# Minibinder mutants against a BEN domain-containing protein from Allacma fusca

Target sequence: MTIFARNLFRRVFSSEDISGHSLTGRRSTSLQNHVPLPSVDPLKRDAVIEFCLKTHGYEISASSSKKFLRKRKSAKTSIIKSLSDYIREENSKLKAF

Starting binder: SDREARRIIRRFASAFVDFMRVLGDDAAEAALDMRREQARELVRRYEVDADFVLEEFERAGGERAREYGERFVAQLLRAAREQ

The two are predicted to dock like this:
């Protein structure tokens, strides 16, 4: 699932879309007093994440159980972590120039 | 089973249409290409009904979505021949 998410994200977001950006725009707790990088396009980001969740069986429905919702949240967190790591890796490469 | 394959296809068609509506055709092309490996897995495990695929895409997003469904069917048929 997370490999699929990275590959789709890479095809939807160009190097220009991710350069100087973070996945969510949230401040890192380990980097106090730093201005956080702006978020990538939240519409495109959320569409990629939701497509990955739905195609892997994590679509919310009216009958979704508590157990299902916990599993979905865990899967979504894994996708977000993987995409955040991907963006940091790509931004690190761009800075090495 | 055919029930499992139909559930997977229904899920994909619905998710694909939602994705296409938000991001447009270029992103839809990317999502369809990413599904090629899953087409191989589907035909490896199941006997897939092409008409059902087209009907699910059309039900999810009309004639435009059906056109993408036709391309997904082509991927399934190609994967079946490559067995």

All structures and mutation effects described here came from computation, and none was measured experimentally.

## 1. A15→K

A15→K was predicted to destabilize the complex severely. In the binder's first helix, A15 had rested against target F51 and K54, and with lysine there no reliable binding pose emerged. A long, positive side chain probably fitted poorly in this tight spot beside another lysine. The starting design was kept.

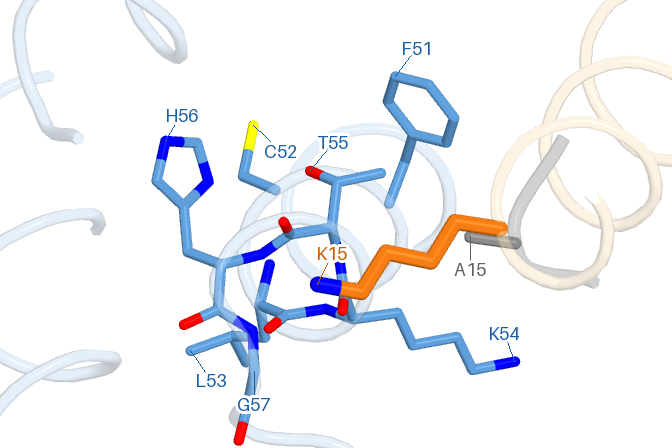
A15→K overlaid on the earlier design's pose near target F51, K54 and T55, with the old side chain gray, the new one orange and target residues blue. In every panel, a dashed line is a polar contact in that particular model; the discussion ignores those that don't recur across predictions.

## 2. Q38→F

With Q38→F, predicted affinity rose, and this mutant became the best design so far. The glutamine, in binder helix 2, had only grazed target F4, and the phenylalanine made no stable contact. Elsewhere, binder R11 left target K54, T55 and G57 for a salt bridge with E59, while binder F12 gained packing against T55. Any benefit seemed to be indirect.

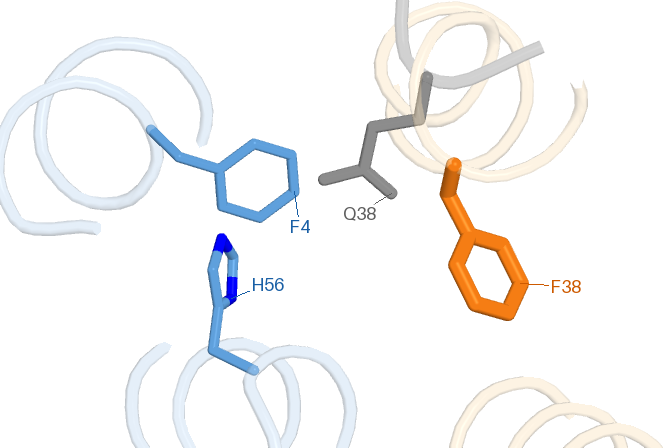
Q38→F with target F4 and H56.

## 3. M34→S

M34→S was predicted to bind much more weakly and was dropped. The methionine in helix 2 had lain across target F4, N7 and L8, whereas serine reached only F4. New contacts from binder A15 to target F51 and from binder D33 to target R11 apparently could not replace that packing in this design.

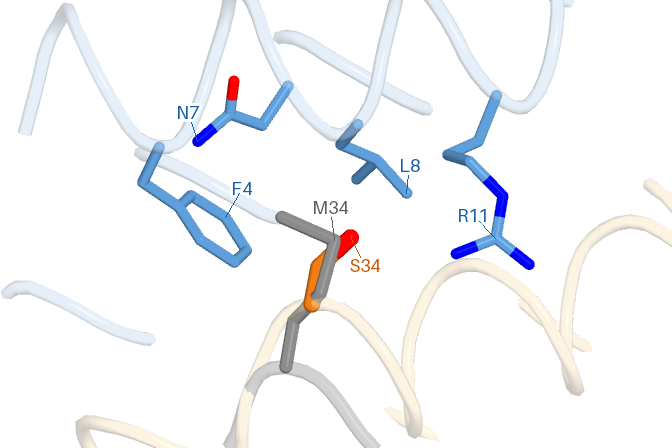
M34→S with target F4, N7, L8 and R11.

## 4. R3→P

The predicted effect of R3→P was negative, so arginine stayed. Neither residue made a lasting contact with the target, leaving the interface with no explanation to offer. Proline lacks a backbone amide hydrogen and may have disturbed the start of helix 1.

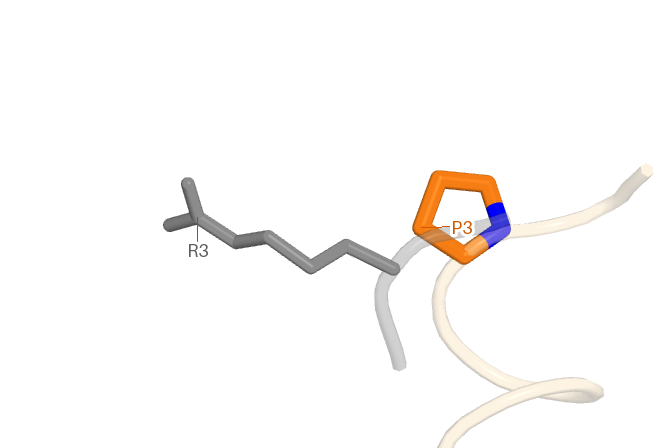
R3→P, with no target residue close enough to draw.

## 5. R11→D

Predicted affinity fell with R11→D, which was not kept. Binder R11, in helix 1, had packed against target E59 and formed a salt bridge with it. The shorter aspartate hardly reached that loop residue and carried the same charge, so an attraction had probably turned into a mild repulsion.

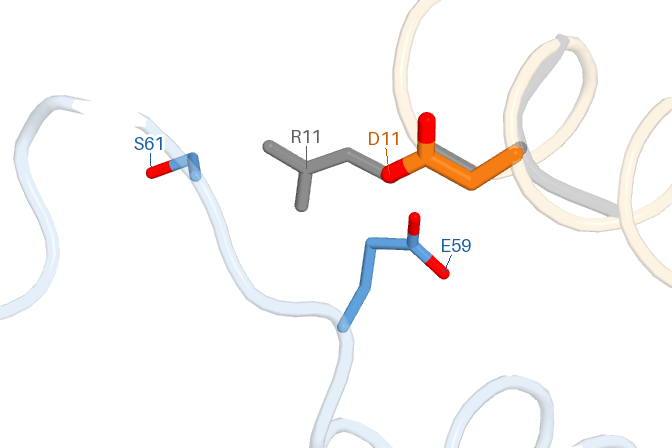
R11→D with target E59 and S61.

## 6. M34→A

M34→A was predicted to destabilize the complex, though less than serine had, and was discarded. Alanine held on to target F4 and L8 but lost N7. Binder R11 moved from target E59 back to K54, T55 and G57, and binder L23 lost target V12. Retaining the nonpolar contact with L8 may have limited the damage.

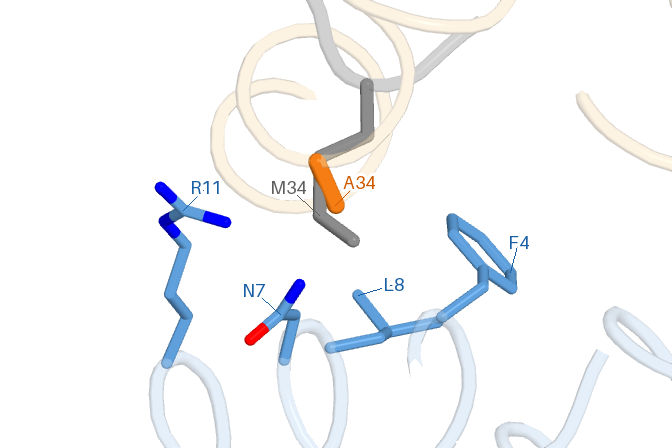
M34→A with target F4, N7, L8 and R11.

## 7. L23→E

L23→E had a strongly negative predicted effect and was rejected. The leucine in helix 1 had nestled against target V12, K44 and A47, but the mutant could not be placed on the target with confidence. Although K44 offered a possible charge partner, burying a carboxylate beside valine and alanine was probably too costly.

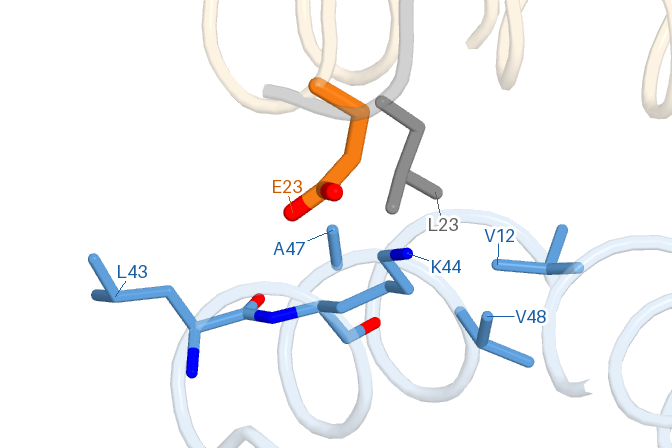
L23→E with target V12, L43, K44, A47 and V48.

## 8. D33→E + G69→A

The double mutant D33→E + G69→A was predicted to bind more weakly, and neither mutation was retained. Position 33 in helix 2 and position 69 in helix 4 had no persistent target contact before or after. Binder F16 lost its packing on target F51, but the decline could not be assigned to either mutation.

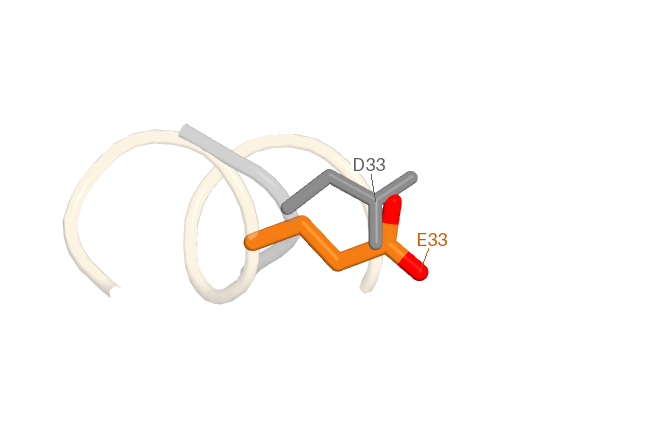
D33→E, with no target residue within drawing range.

## 9. F16→W

F16→W lowered predicted affinity and was set aside. Both aromatic residues packed against target F51 from helix 1. Binder A15 gained contact with F51 and binder D33 paired with target R11, but binder R11 lost its salt bridge to target E59 and binder R35 left target F4. The larger ring may have nudged the helices into a less favorable fit.

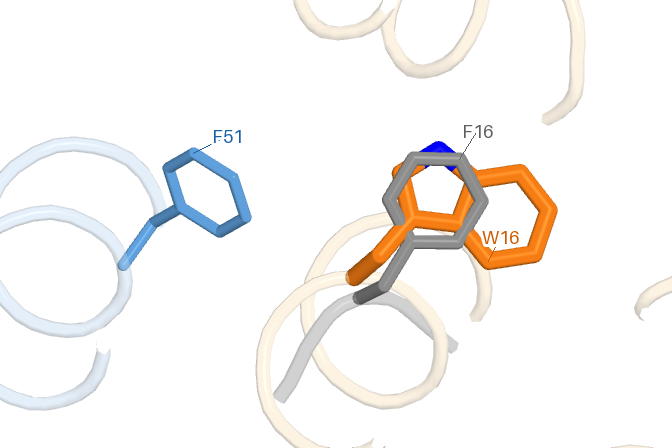
F16→W with target F51.

## 10. R35→S + Y68→H

R35→S + Y68→H was predicted to stabilize the complex and became the best design so far. In helix 2, R35 had packed on target F4 and hydrogen-bonded to the backbone of T55, whereas serine merely brushed F51. Position 68, in helix 4, had no stable target contact with either residue.

Binder A15 gained packing on target F51 as binder F16 lost it, and binder D33 and M34 engaged target R11 through a salt bridge and packing, respectively. Removing the long arginine may have let the binder settle differently, but the mutations were not tested separately.

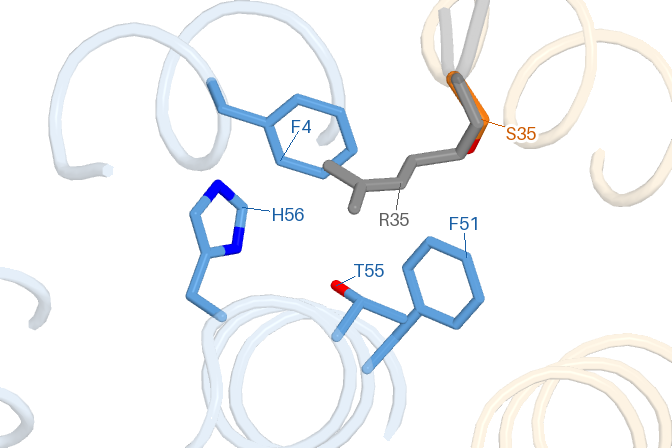
R35→S with target F4, F51, T55 and H56.

## 11. D33→E

On its own, D33→E left predicted affinity essentially unchanged and was not adopted. Glutamate preserved the salt bridge to target R11, while binder M34 lost its contact with that arginine. Either acidic side chain seemed adequate. This cast some suspicion on G69→A in mutant 8, although the background there was different.

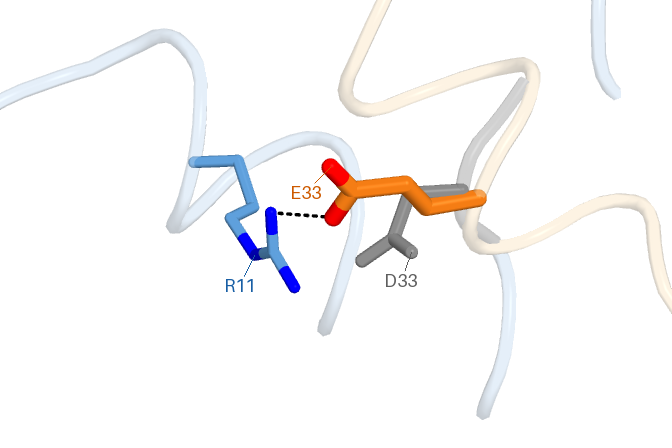
D33→E with target R11.

## 12. F38→Y

The predicted effect of F38→Y was neutral, and phenylalanine stayed. It had lacked a consistent target contact, and tyrosine only skimmed target T55. At the edge of the interface, the added hydroxyl apparently had little to gain or lose.

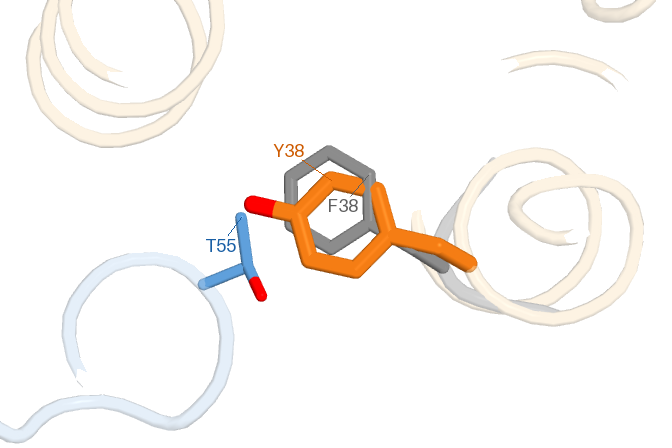
F38→Y with target T55.

## 13. L23→G

L23→G was predicted to bind more weakly and was not carried forward. With the side chain gone, packing against target V12, K44 and A47 disappeared, and glycine may also have loosened helix 1. Together with the glutamate mutant, this suggested that the site needed a nonpolar side chain and tolerated a gap better than a negative charge.

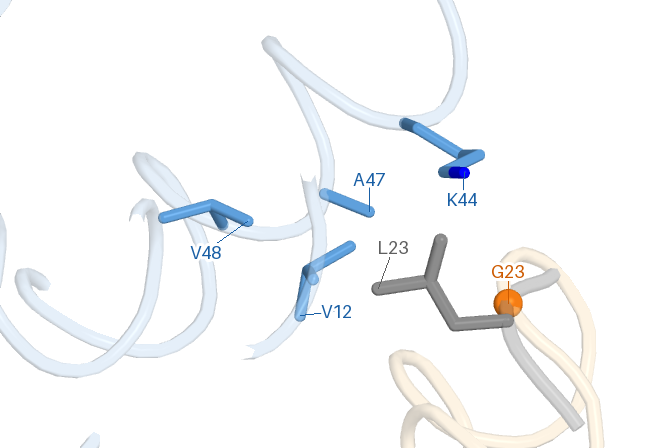
L23→G with target V12, K44, A47 and V48.

## 14. S35→T

Predicted affinity dropped with S35→T, so serine was retained. Threonine packed against target F51, which serine had scarcely reached. However, binder A15 lost its own contact with F51, and the salt bridges from binder R11 to target E59 and from binder D33 to target R11 both broke. The extra methyl group may have wedged the surfaces apart.

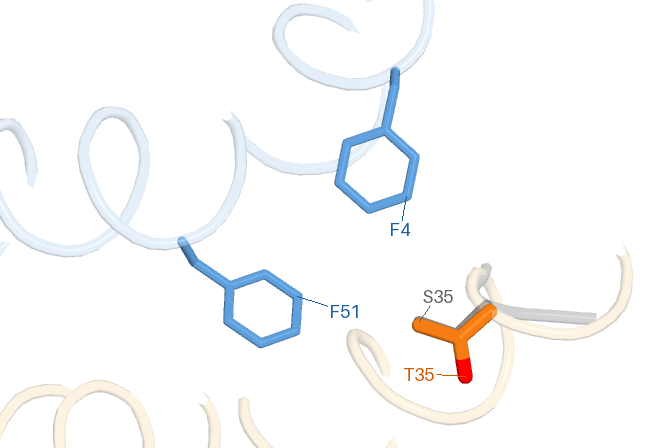
S35→T with target F4 and F51.

## 15. M34→S

M34→S, now in the design carrying S35 and H68, was predicted to bind more tightly and became the best design so far. Methionine had covered target F4, N7, L8 and R11, while serine packed on N7 and L8. Binder R11 traded its salt bridge with target E59 for packing on K54 and G57 and a hydrogen bond to the T55 backbone. Binder V22 lost target A47, and binder L23 lost V12.

The same mutation had been strongly unfavorable in mutant 3, and only R35→S + Y68→H separated the two backgrounds. Perhaps a small residue at 34 allowed a closer fit only once the neighboring arginine was gone.

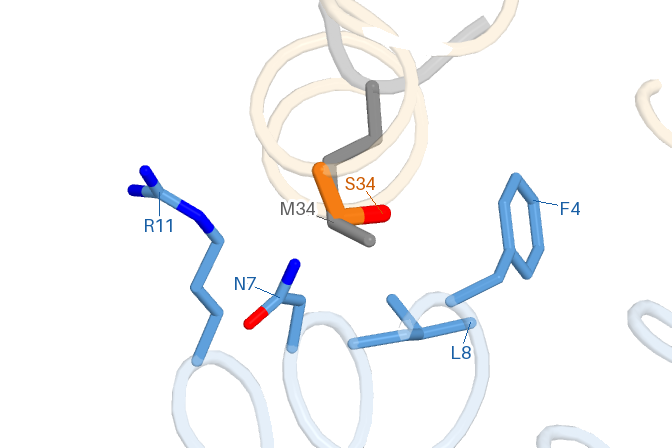
M34→S with target F4, N7, L8 and R11.

## 16. S34→F

S34→F was predicted to destabilize the complex greatly and was discarded. The ring added target F4 and R11 to the serine's contacts with N7 and L8, and binder R36 no longer sat near the like-charged target R11. Yet binder R11 lost its packing on target K54 and its hydrogen bond to T55. The rigid bulk probably displaced the binder, outweighing the local gains.

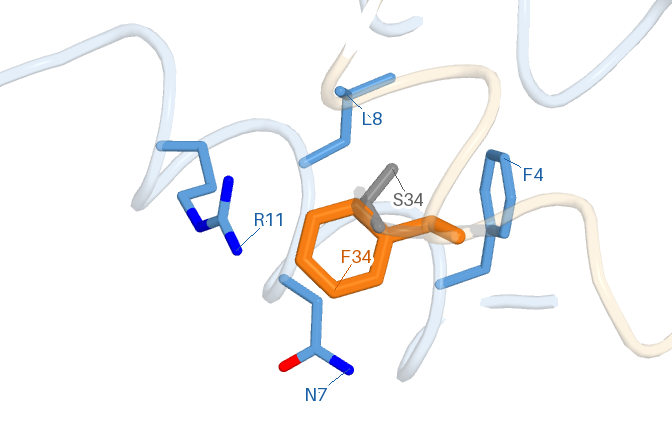
S34→F with target F4, N7, L8 and R11.

## 17. L77→E

L77→E made no appreciable difference to predicted affinity, and leucine was kept. Neither residue at this helix 4 position engaged the target, which probably explained why a new charge was tolerated.

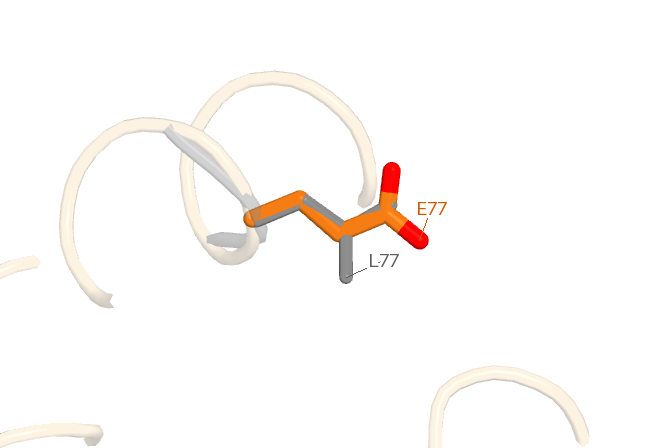
L77→E, with no target residue near enough to show.

## 18. A15→V

With A15→V, predicted affinity fell sharply, and alanine remained. Valine still packed on target F51 and K54. Binder V22 regained target A47, while binder A30 and D33 made new packing and salt-bridge contacts, respectively, with target R11. However, binder R11 lost its hold on target K54, T55 and G57. As with lysine, the likely problem was a lack of room, and branched valine also suits helices less well than alanine.

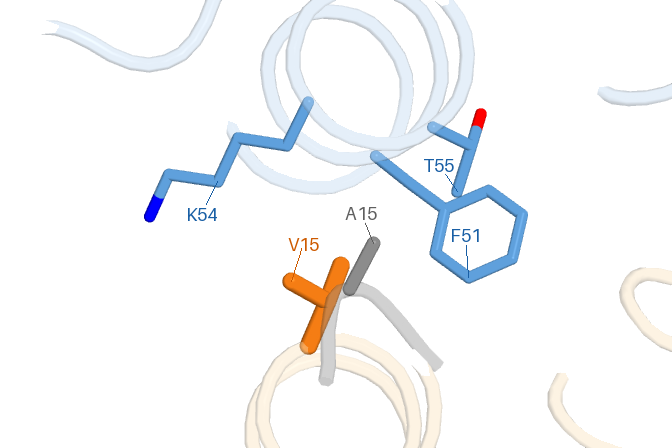
A15→V with target F51, K54 and T55.

## Final design

The best design overall was mutant 15, carrying M34→S + R35→S + Q38→F + Y68→H. It had a confidently modelled interface and was predicted to bind much more tightly than the starting design.

Final sequence: SDREARRIIRRFASAFVDFMRVLGDDAAEAALDSSREFARELVRRYEVDADFVLEEFERAGGERAREHGERFVAQLLRAAREQ

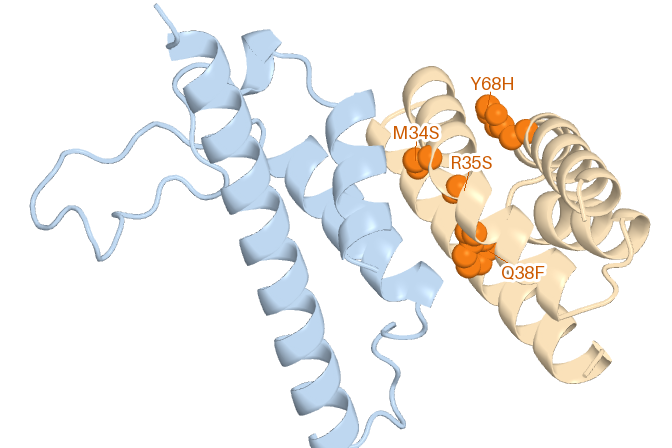
The final complex, with the target pale blue, the binder pale orange and side chains that differ from the start as orange spheres.

## What the predictions favored

The predictions favored a nonpolar face on binder helix 1 against the target's helices. Binder F12, A15 and F19, joined by A31 from helix 2, gathered around target F51, with F19 also reaching L8, A47 and V48. Binder V22 and L23 covered target L43, and L23 extended to K44 and A47. Position 15 called for a side chain as small as alanine and position 23 for a hydrophobic one like leucine, while F12, F19, V22 and A31 were never varied.

Charged residues bordered this core. Arginine was preferred to aspartate at binder position 11, where it could reach either target E59 or the T55 backbone, and the untested binder D18 formed a salt bridge with target K54. In helix 2, serines at 34 and 35 were favored together in the presence of H68, although methionine did better at 34 in the earlier background. Either aromatic residue tried served at 38, where phenylalanine ultimately packed on target T55.

The predictions argued against larger side chains at binder positions 15 and 16, glutamate or glycine at 23, phenylalanine at 34, threonine at 35 and proline at 3. Added local contacts were repeatedly unfavorable when they came at the cost of the fit elsewhere.